The target is a NUDIX domain-containing protein from Streptomyces, or possibly one domain of it.

Target sequence: MRAPGHPLTAALLLRDTAGRVLLLHPRDRTYWQLPGGLVEANESPRAAARREAREETGLDIEPGPLHVVEWVPARTAGRRGRLAFVFTAPTLTAGQIAGIRLQPEEIDAYQLVPPSRAHVLLHPRIAARLRRGPYYREAPFPERTHS

The site combines a largely hydrophobic face of β-strands with the start of a helix and nearby loops. An 84-residue minibinder meets it mainly through helices 3 and 4.

Starting binder: HEEEFKEYLALLQDYEEKNPLSEEEQRDLSALFAFLPALEASSSPRREFVREIFRDLRDAYRAAENNEQRRQIVRAFLEVARNL

This is the structural model for those sequences.
Amino acid sequence: MRAPGHPLTAALLLRDTAGRVLLLHPRDRTYWQLPGGLVEANESPRAAARREAREETGLDIEPGPLHVVEWVPARTAGRRGRLAFVFTAPTLTAGQIAGIRLQPEEIDAYQLVPPSRAHVLLHPRIAARLRRGPYYREAPFPERTHS
Amino acid sequence: HEEEFKEYLALLQDYEEKNPLSEEEQRDLSALFAFLPALEASSSPRREFVREIFRDLRDAYRAAENNEQRRQIVRAFLEVARNL
């Protein structure tokens, strides 16, 4: 009935044959994002990553192995931490890239960018997930957060 | 289904036997050992959702290249269980 616990998020790390990363620009936001979003009731993070990529890009991608699981602590009182999942994916073909159809209500642009550029466009916490390699979960740092 | 549960348990037990654990880690792992049979015995739709997550974590553990990665995946098992 009620949904206790913390929110889950899931995303796909999609790359082209040149190793460029597919980033999406959410409408009215500063930072770019990986394809992904909140995990809904009655679905797994893997299923959510596939669903979100399809909704946002029109691509139906079977997620590959799990890349990251990360606990993201709450930054301010009254907000909840969350558990984030990032999956790998098969390399995108030119045909798949040509077939991208953005969800115009939520996403206003996409780019395929080298990893160095992705680190600039993404929020630093998200960008760290690209640099940390395949399988790890970053423990929360025991420091007082401040906004 | 029953074989998947045994696989998760065996994986975590093997990890526990081969690695020094803090008191906190031992308590967390003991809670996970209790959680898995209780979940398996339930008829909750949540059971299938948790199995899929744990299957992905198992595959990540098996694919890990070093013990640091394996430790991180076991930590992910614990965090998932604690938050579900």

All structures and outcomes here are a model's predictions, plausible but untested by experiment.

On binder helix 3, Phe49 lies against target Glu43 and Ser44, and Ile53 against target Pro45 and Phe85, while Glu52 and Asp56 make polar contacts. On helix 4, Gln72, Ile73, Ala76 and Asn83 meet target Tyr136, Tyr135, Val69 and His6, respectively. Each round is compared with the parent, the best design so far, and only improvements are carried forward.

## Round 1: E52L and D56S

Together, E52L and D56S on helix 3 weaken the modelled interaction. In the parent, Glu52 hydrogen-bonds to target Ser44 and Asp56 forms a salt bridge with target Arg46. Leucine cannot make that hydrogen bond, and serine has no charge. Either loss could matter, but the model cannot place the variant reliably.

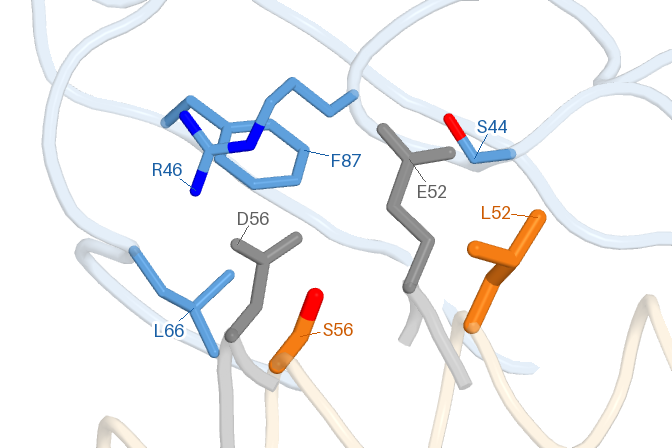
E52L and D56S beside target Ser44, Arg46, Leu66 and Phe87, with old side chains gray, new ones orange and target residues blue. Here and below, any dashes link polar atoms that lie close in one sampled model; the discussion ignores those that don't recur across predictions.

## Round 2: S42E

With the loop mutation S42E, the design is more likely to bind, by the model, and becomes the parent. Neither serine nor glutamate keeps a contact with the target here. Binder Asn83 newly touches target Trp71, but the contacts offer no direct explanation for the gain.

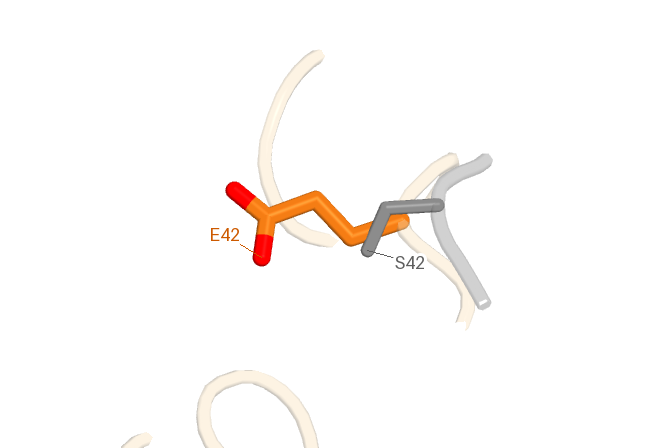
S42E, with no target residue near enough to be drawn.

## Round 3: I73Y

I73Y, on helix 4, makes the modelled interaction far weaker. Ile73 rests against target Tyr135, whereas the variant has no dependable placement. A longer, rigid ring with a polar tip probably does not fit the space isoleucine occupies.

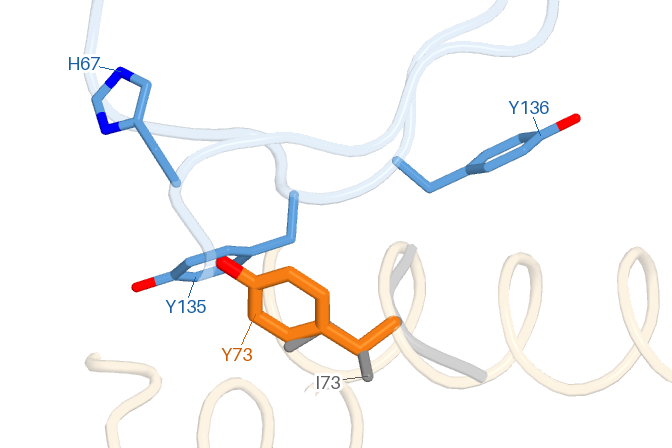
I73Y laid onto the parent's pose, with target His67, Tyr135 and Tyr136.

## Round 4: R75A

The model finds binding much less likely after R75A on helix 4. The parent's Arg75 lies against target Tyr136, an aromatic partner well suited to arginine's long chain and flat, charged tip. Alanine presumably cannot reach it, although the variant's position is uncertain.

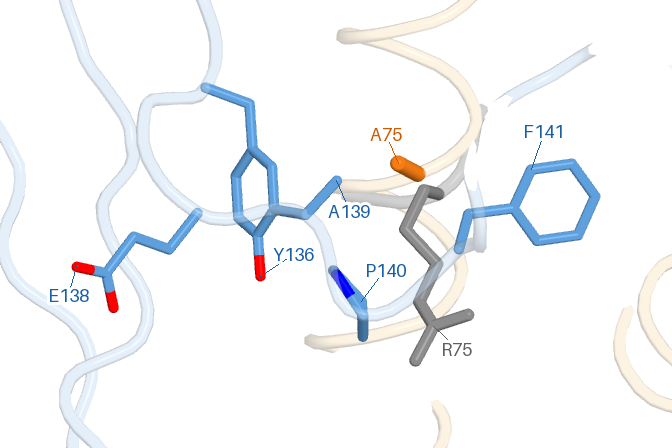
R75A near target Tyr136, Glu138 and Phe141.

## Round 5: A76K

A76K leaves the design far less likely to bind, by the model. Ala76, on helix 4, tucks its methyl group against target Val69 and Tyr136. No convincing complex emerges with lysine, which probably brings too much bulk and a poorly accommodated charge to this close contact.

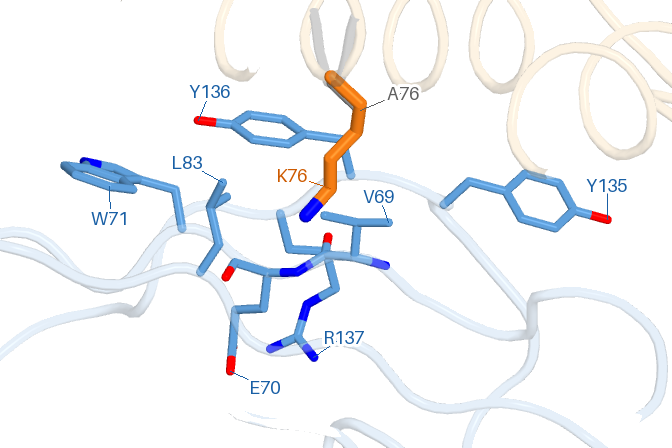
A76K overlaid on the parent's pose, among target Val69, Trp71, Leu83 and Tyr136.

## Round 6: S44F and Q72W

The modelled interaction gets weaker when S44F and Q72W are combined. Binder Ser44 sits in a loop without a lasting target contact, while Gln72 on helix 4 touches target Pro134 and Tyr136. Tryptophan may crowd those residues, but the variant's arrangement is unresolved and either mutation could be responsible.

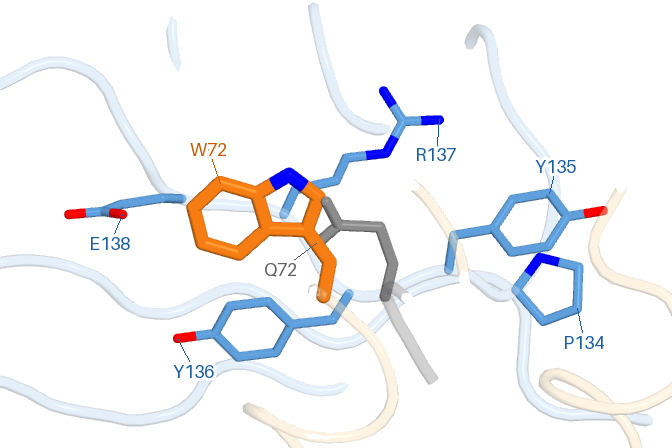
Q72W with the target segment from Pro134 to Glu138.

## Round 7: E79M

E79M, on helix 4, makes the modelled interaction far stronger and joins S42E in the parent. Glu79 touches only target Tyr136; methionine keeps that contact and also reaches target Trp71. A flexible, nonpolar chain probably suits these aromatic rings better than a carboxylate, which is costly to shield from water.

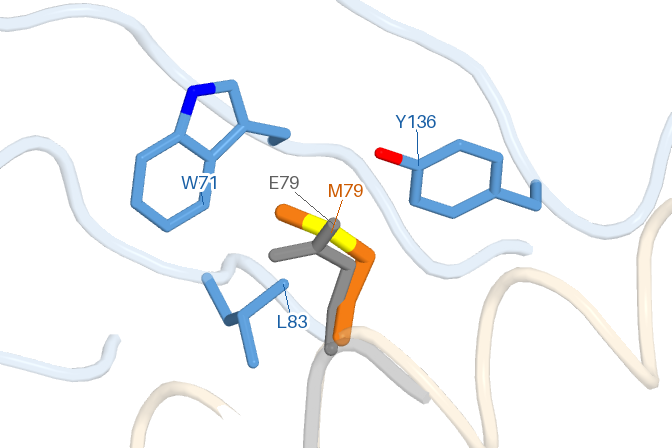
E79M beside target Trp71, Leu83 and Tyr136.

## Round 8: P45A

Binding becomes less likely, by the model, with P45A on helix 3. Binder Pro45 grazes target Asn42, and alanine loses that touch. Farther away, binder Ala60 and Gln69 leave target Tyr135, and binder Glu65 loses its salt bridge to target Arg132. Proline's rigidity may help position the helix in this parent.

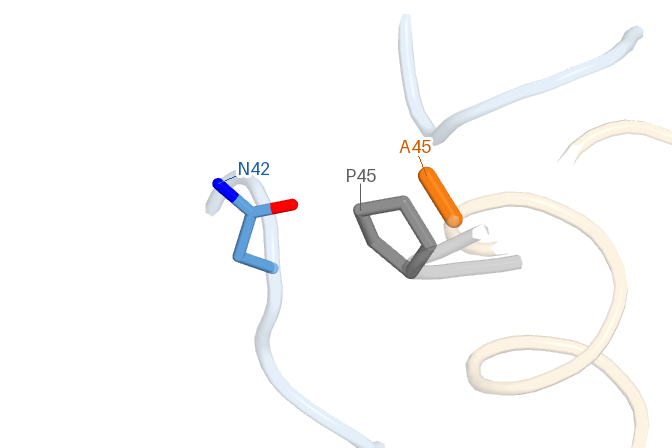
P45A next to target Asn42.

## Round 9: A64V and Q72W

Pairing A64V with Q72W gives a much weaker modelled interaction. In the parent, loop residue Ala64 brushes target Tyr135 and Gln72 meets target Pro134 and Tyr136; the variant cannot be positioned with confidence. A second setback involving Q72W casts suspicion on the large ring, though that mutation has not been tested alone.

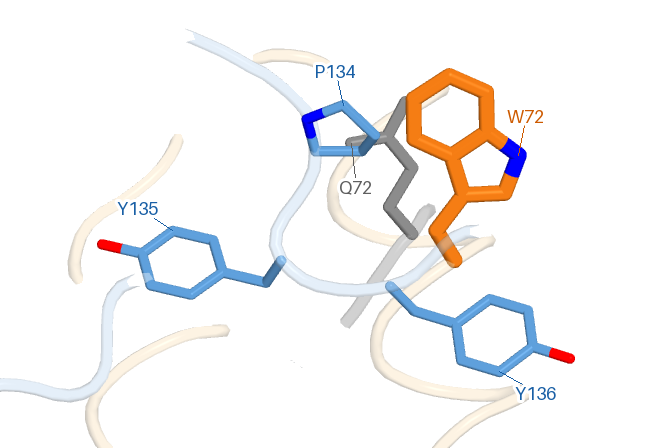
Q72W near target Pro134, Tyr135 and Tyr136.

## Round 10: I53V and Q69E

The design carrying I53V and Q69E is less likely to bind, by the model. On helix 3, Val53 retains isoleucine's contacts with target Pro45 and Phe85, and binder Phe49 now touches that proline too. On helix 4, Glu69 loses glutamine's contact with target Tyr135. The cost could come from the new charge, the smaller hydrophobic side chain or both.

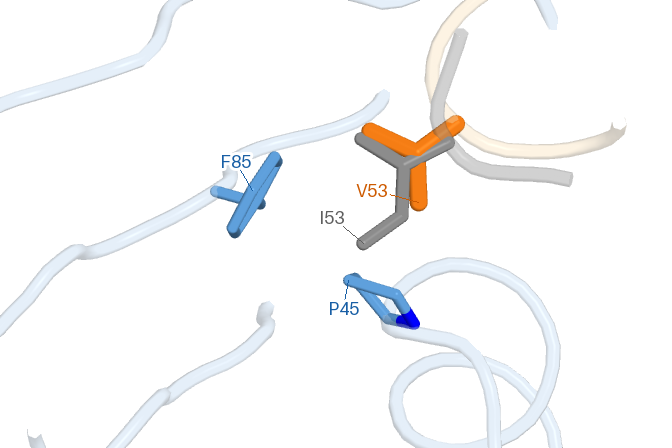
I53V beside target Pro45 and Phe85.

## Round 11: N83I

N83I, at the end of helix 4, leaves the modelled interaction about the same and is not kept. Isoleucine preserves asparagine's contacts with target His6 and Trp71 and adds target Leu83. A branched nonpolar residue appears to fit, but the extra contact brings no clear benefit.

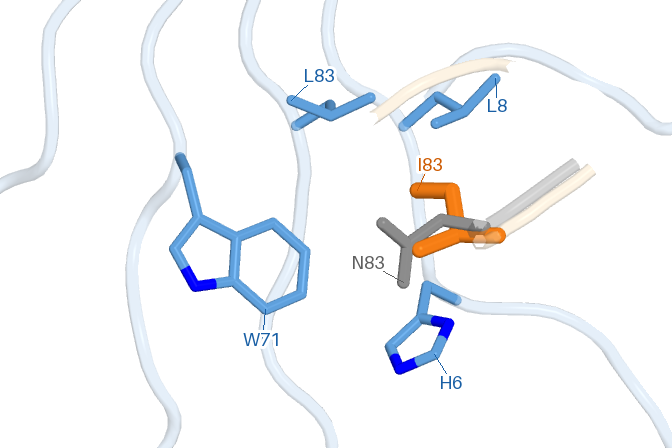
N83I among target His6, Leu8, Trp71 and Leu83.

## Round 12: F35I

On helix 2, F35I sharply weakens the modelled interaction. Phe35 lies against target Arg2, while isoleucine holds no contact, and binder Ala60 also parts from target Tyr135. The ring may offer a cation–π interaction or support the binder's own helix packing.

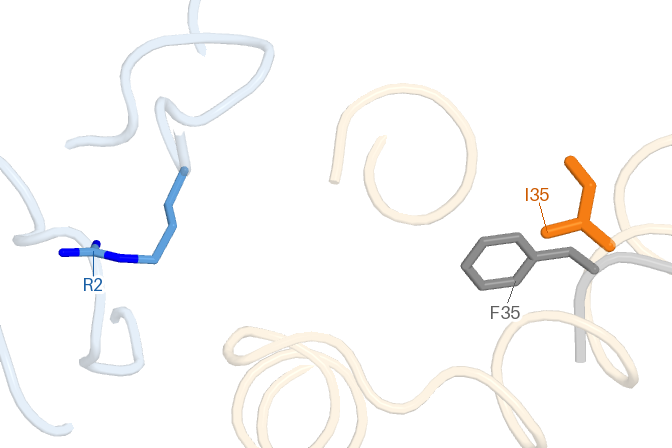
F35I with target Arg2.

## Round 13: F49M and N83V

F49M and N83V together strengthen the modelled interaction, and both enter the parent. On helix 3, Met49 keeps phenylalanine's contacts with target Leu8, Glu43 and Ser44 and adds target Pro45. Val83 retains target His6 and Trp71 and gains target Leu83. Binder Pro45 also settles against target Asn42.

Flexible methionine may follow this surface better than a rigid ring. The neutral result of the similar N83I hints that F49M matters, but neither mutation is isolated.

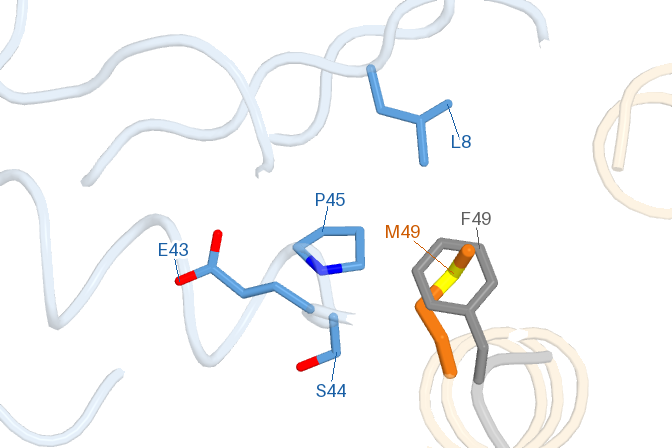
F49M beside target Leu8, Glu43, Ser44 and Pro45.

## Round 14: N19V and P45A

With N19V and P45A, the design is about as likely to bind, by the model, so the parent stays. Binder loop position 19 has no persistent target contact in either form. Ala45 touches target Asn42 as proline does, although binder Met49 loses target Glu43. Compared with round 8, this suggests that the cost of P45A depends on the rest of the sequence.

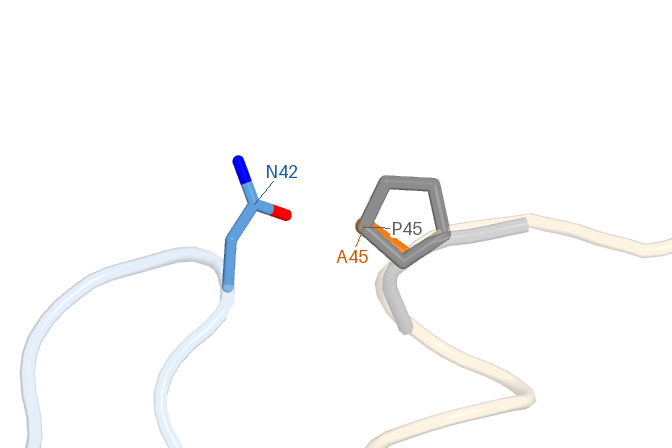
P45A and target Asn42.

## Round 15: F77M

The modelled interaction is essentially unchanged by F77M, which is not carried forward. Neither side chain at this helix 4 position consistently engages the target, which may explain the tolerance. Binder Gln72 gains a contact with target Tyr135, to no evident advantage.

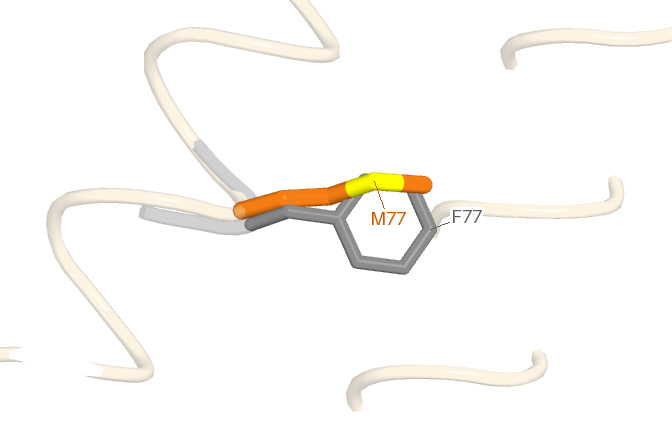
F77M, with no target residue close enough to show.

## Round 16: R46Y and R75K

R46Y with R75K makes binding less likely, by the model. On helix 3, binder Arg46 only skims target Asn42, and tyrosine skims both it and target Met1. Lys75 stays against target Tyr136 but lacks the salt bridge that Arg75 makes with target Glu138, so positive charge alone may not suffice.

Binder Ala60 and Gln69 also lose target Tyr135, while binder Gln72 shifts from target Pro134 to Tyr135 and hydrogen-bonds to the Tyr136 backbone. The effects of the two mutations cannot be separated.

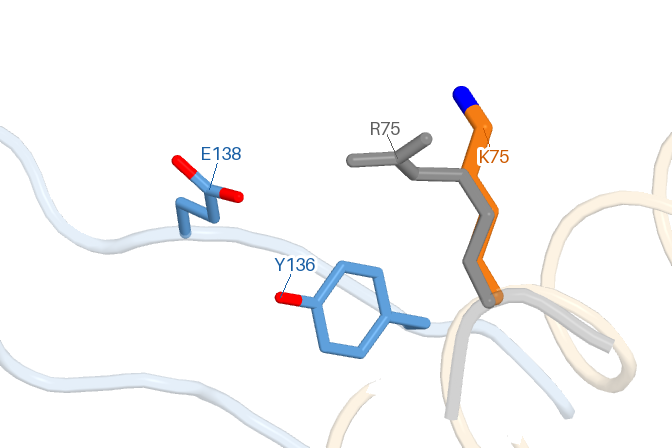
R75K beside target Tyr136 and Glu138.

## Round 17: V83F

V83F weakens the modelled interaction. At the end of helix 4, phenylalanine still meets target His6 and Trp71 but loses valine's contact with target Leu83. Binder Gln69 leaves target Tyr135, and binder Gln72 trades target Pro134 for Tyr135. The larger ring may fit poorly enough to shift the helix.

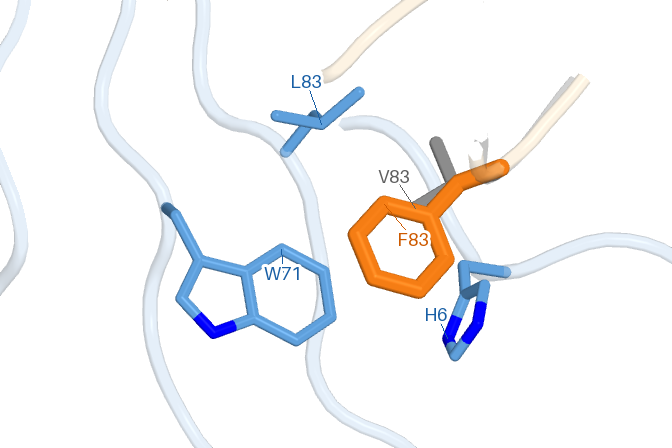
V83F near target His6, Trp71 and Leu83.

## The resulting design and what the target wants

The best design comes from round 13 and carries S42E, F49M, E79M and N83V. By the model, it is far more likely to bind than the starting design, and its interface is predicted with confidence.

Final binder: HEEEFKEYLALLQDYEEKNPLSEEEQRDLSALFAFLPALEAESSPRREMVREIFRDLRDAYRAAENNEQRRQIVRAFLMVARVL

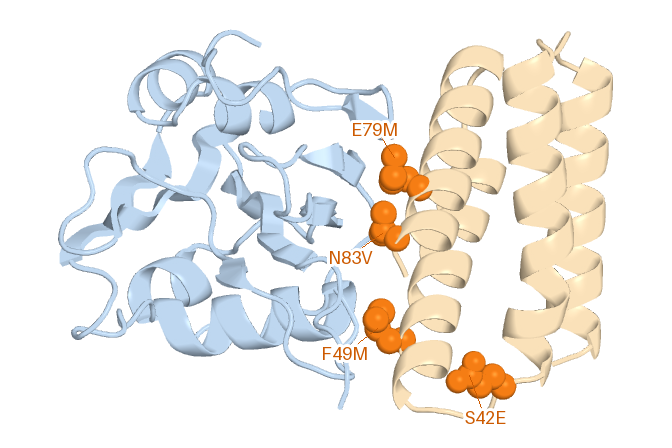
The whole final complex, with the target pale blue, the binder pale orange and side chains that differ from the start as orange spheres.

The predictions favor nonpolar side chains of modest size where binder helix 4 crosses the target's strands. The clearest gain is Met79, against target Trp71, Leu83 and Tyr136. Ile73 suits target Tyr135, small Ala76 fits against target Val69, and position 83 accommodates valine or isoleucine. Alongside these, the model favors Arg75 against target Tyr136 and Glu138 and, less certainly, Gln69 and Gln72 near target Pro134 to Tyr136.

On binder helix 3, the favored arrangement places hydrophobic Met49 and Ile53 around target Pro45, with acidic Glu52 and Asp56 facing target Ser44 and Arg46. The evidence for these comes from paired mutations. Elsewhere in the binder, the predictions support aromatic Phe35 and, for unclear reasons, Glu42, with proline the safer choice at 45.

They argue against tyrosine at binder position 73, lysine at 76, phenylalanine at 83 and probably tryptophan at 72, and against trimming Arg75 to alanine or removing the acidic pair at 52 and 56.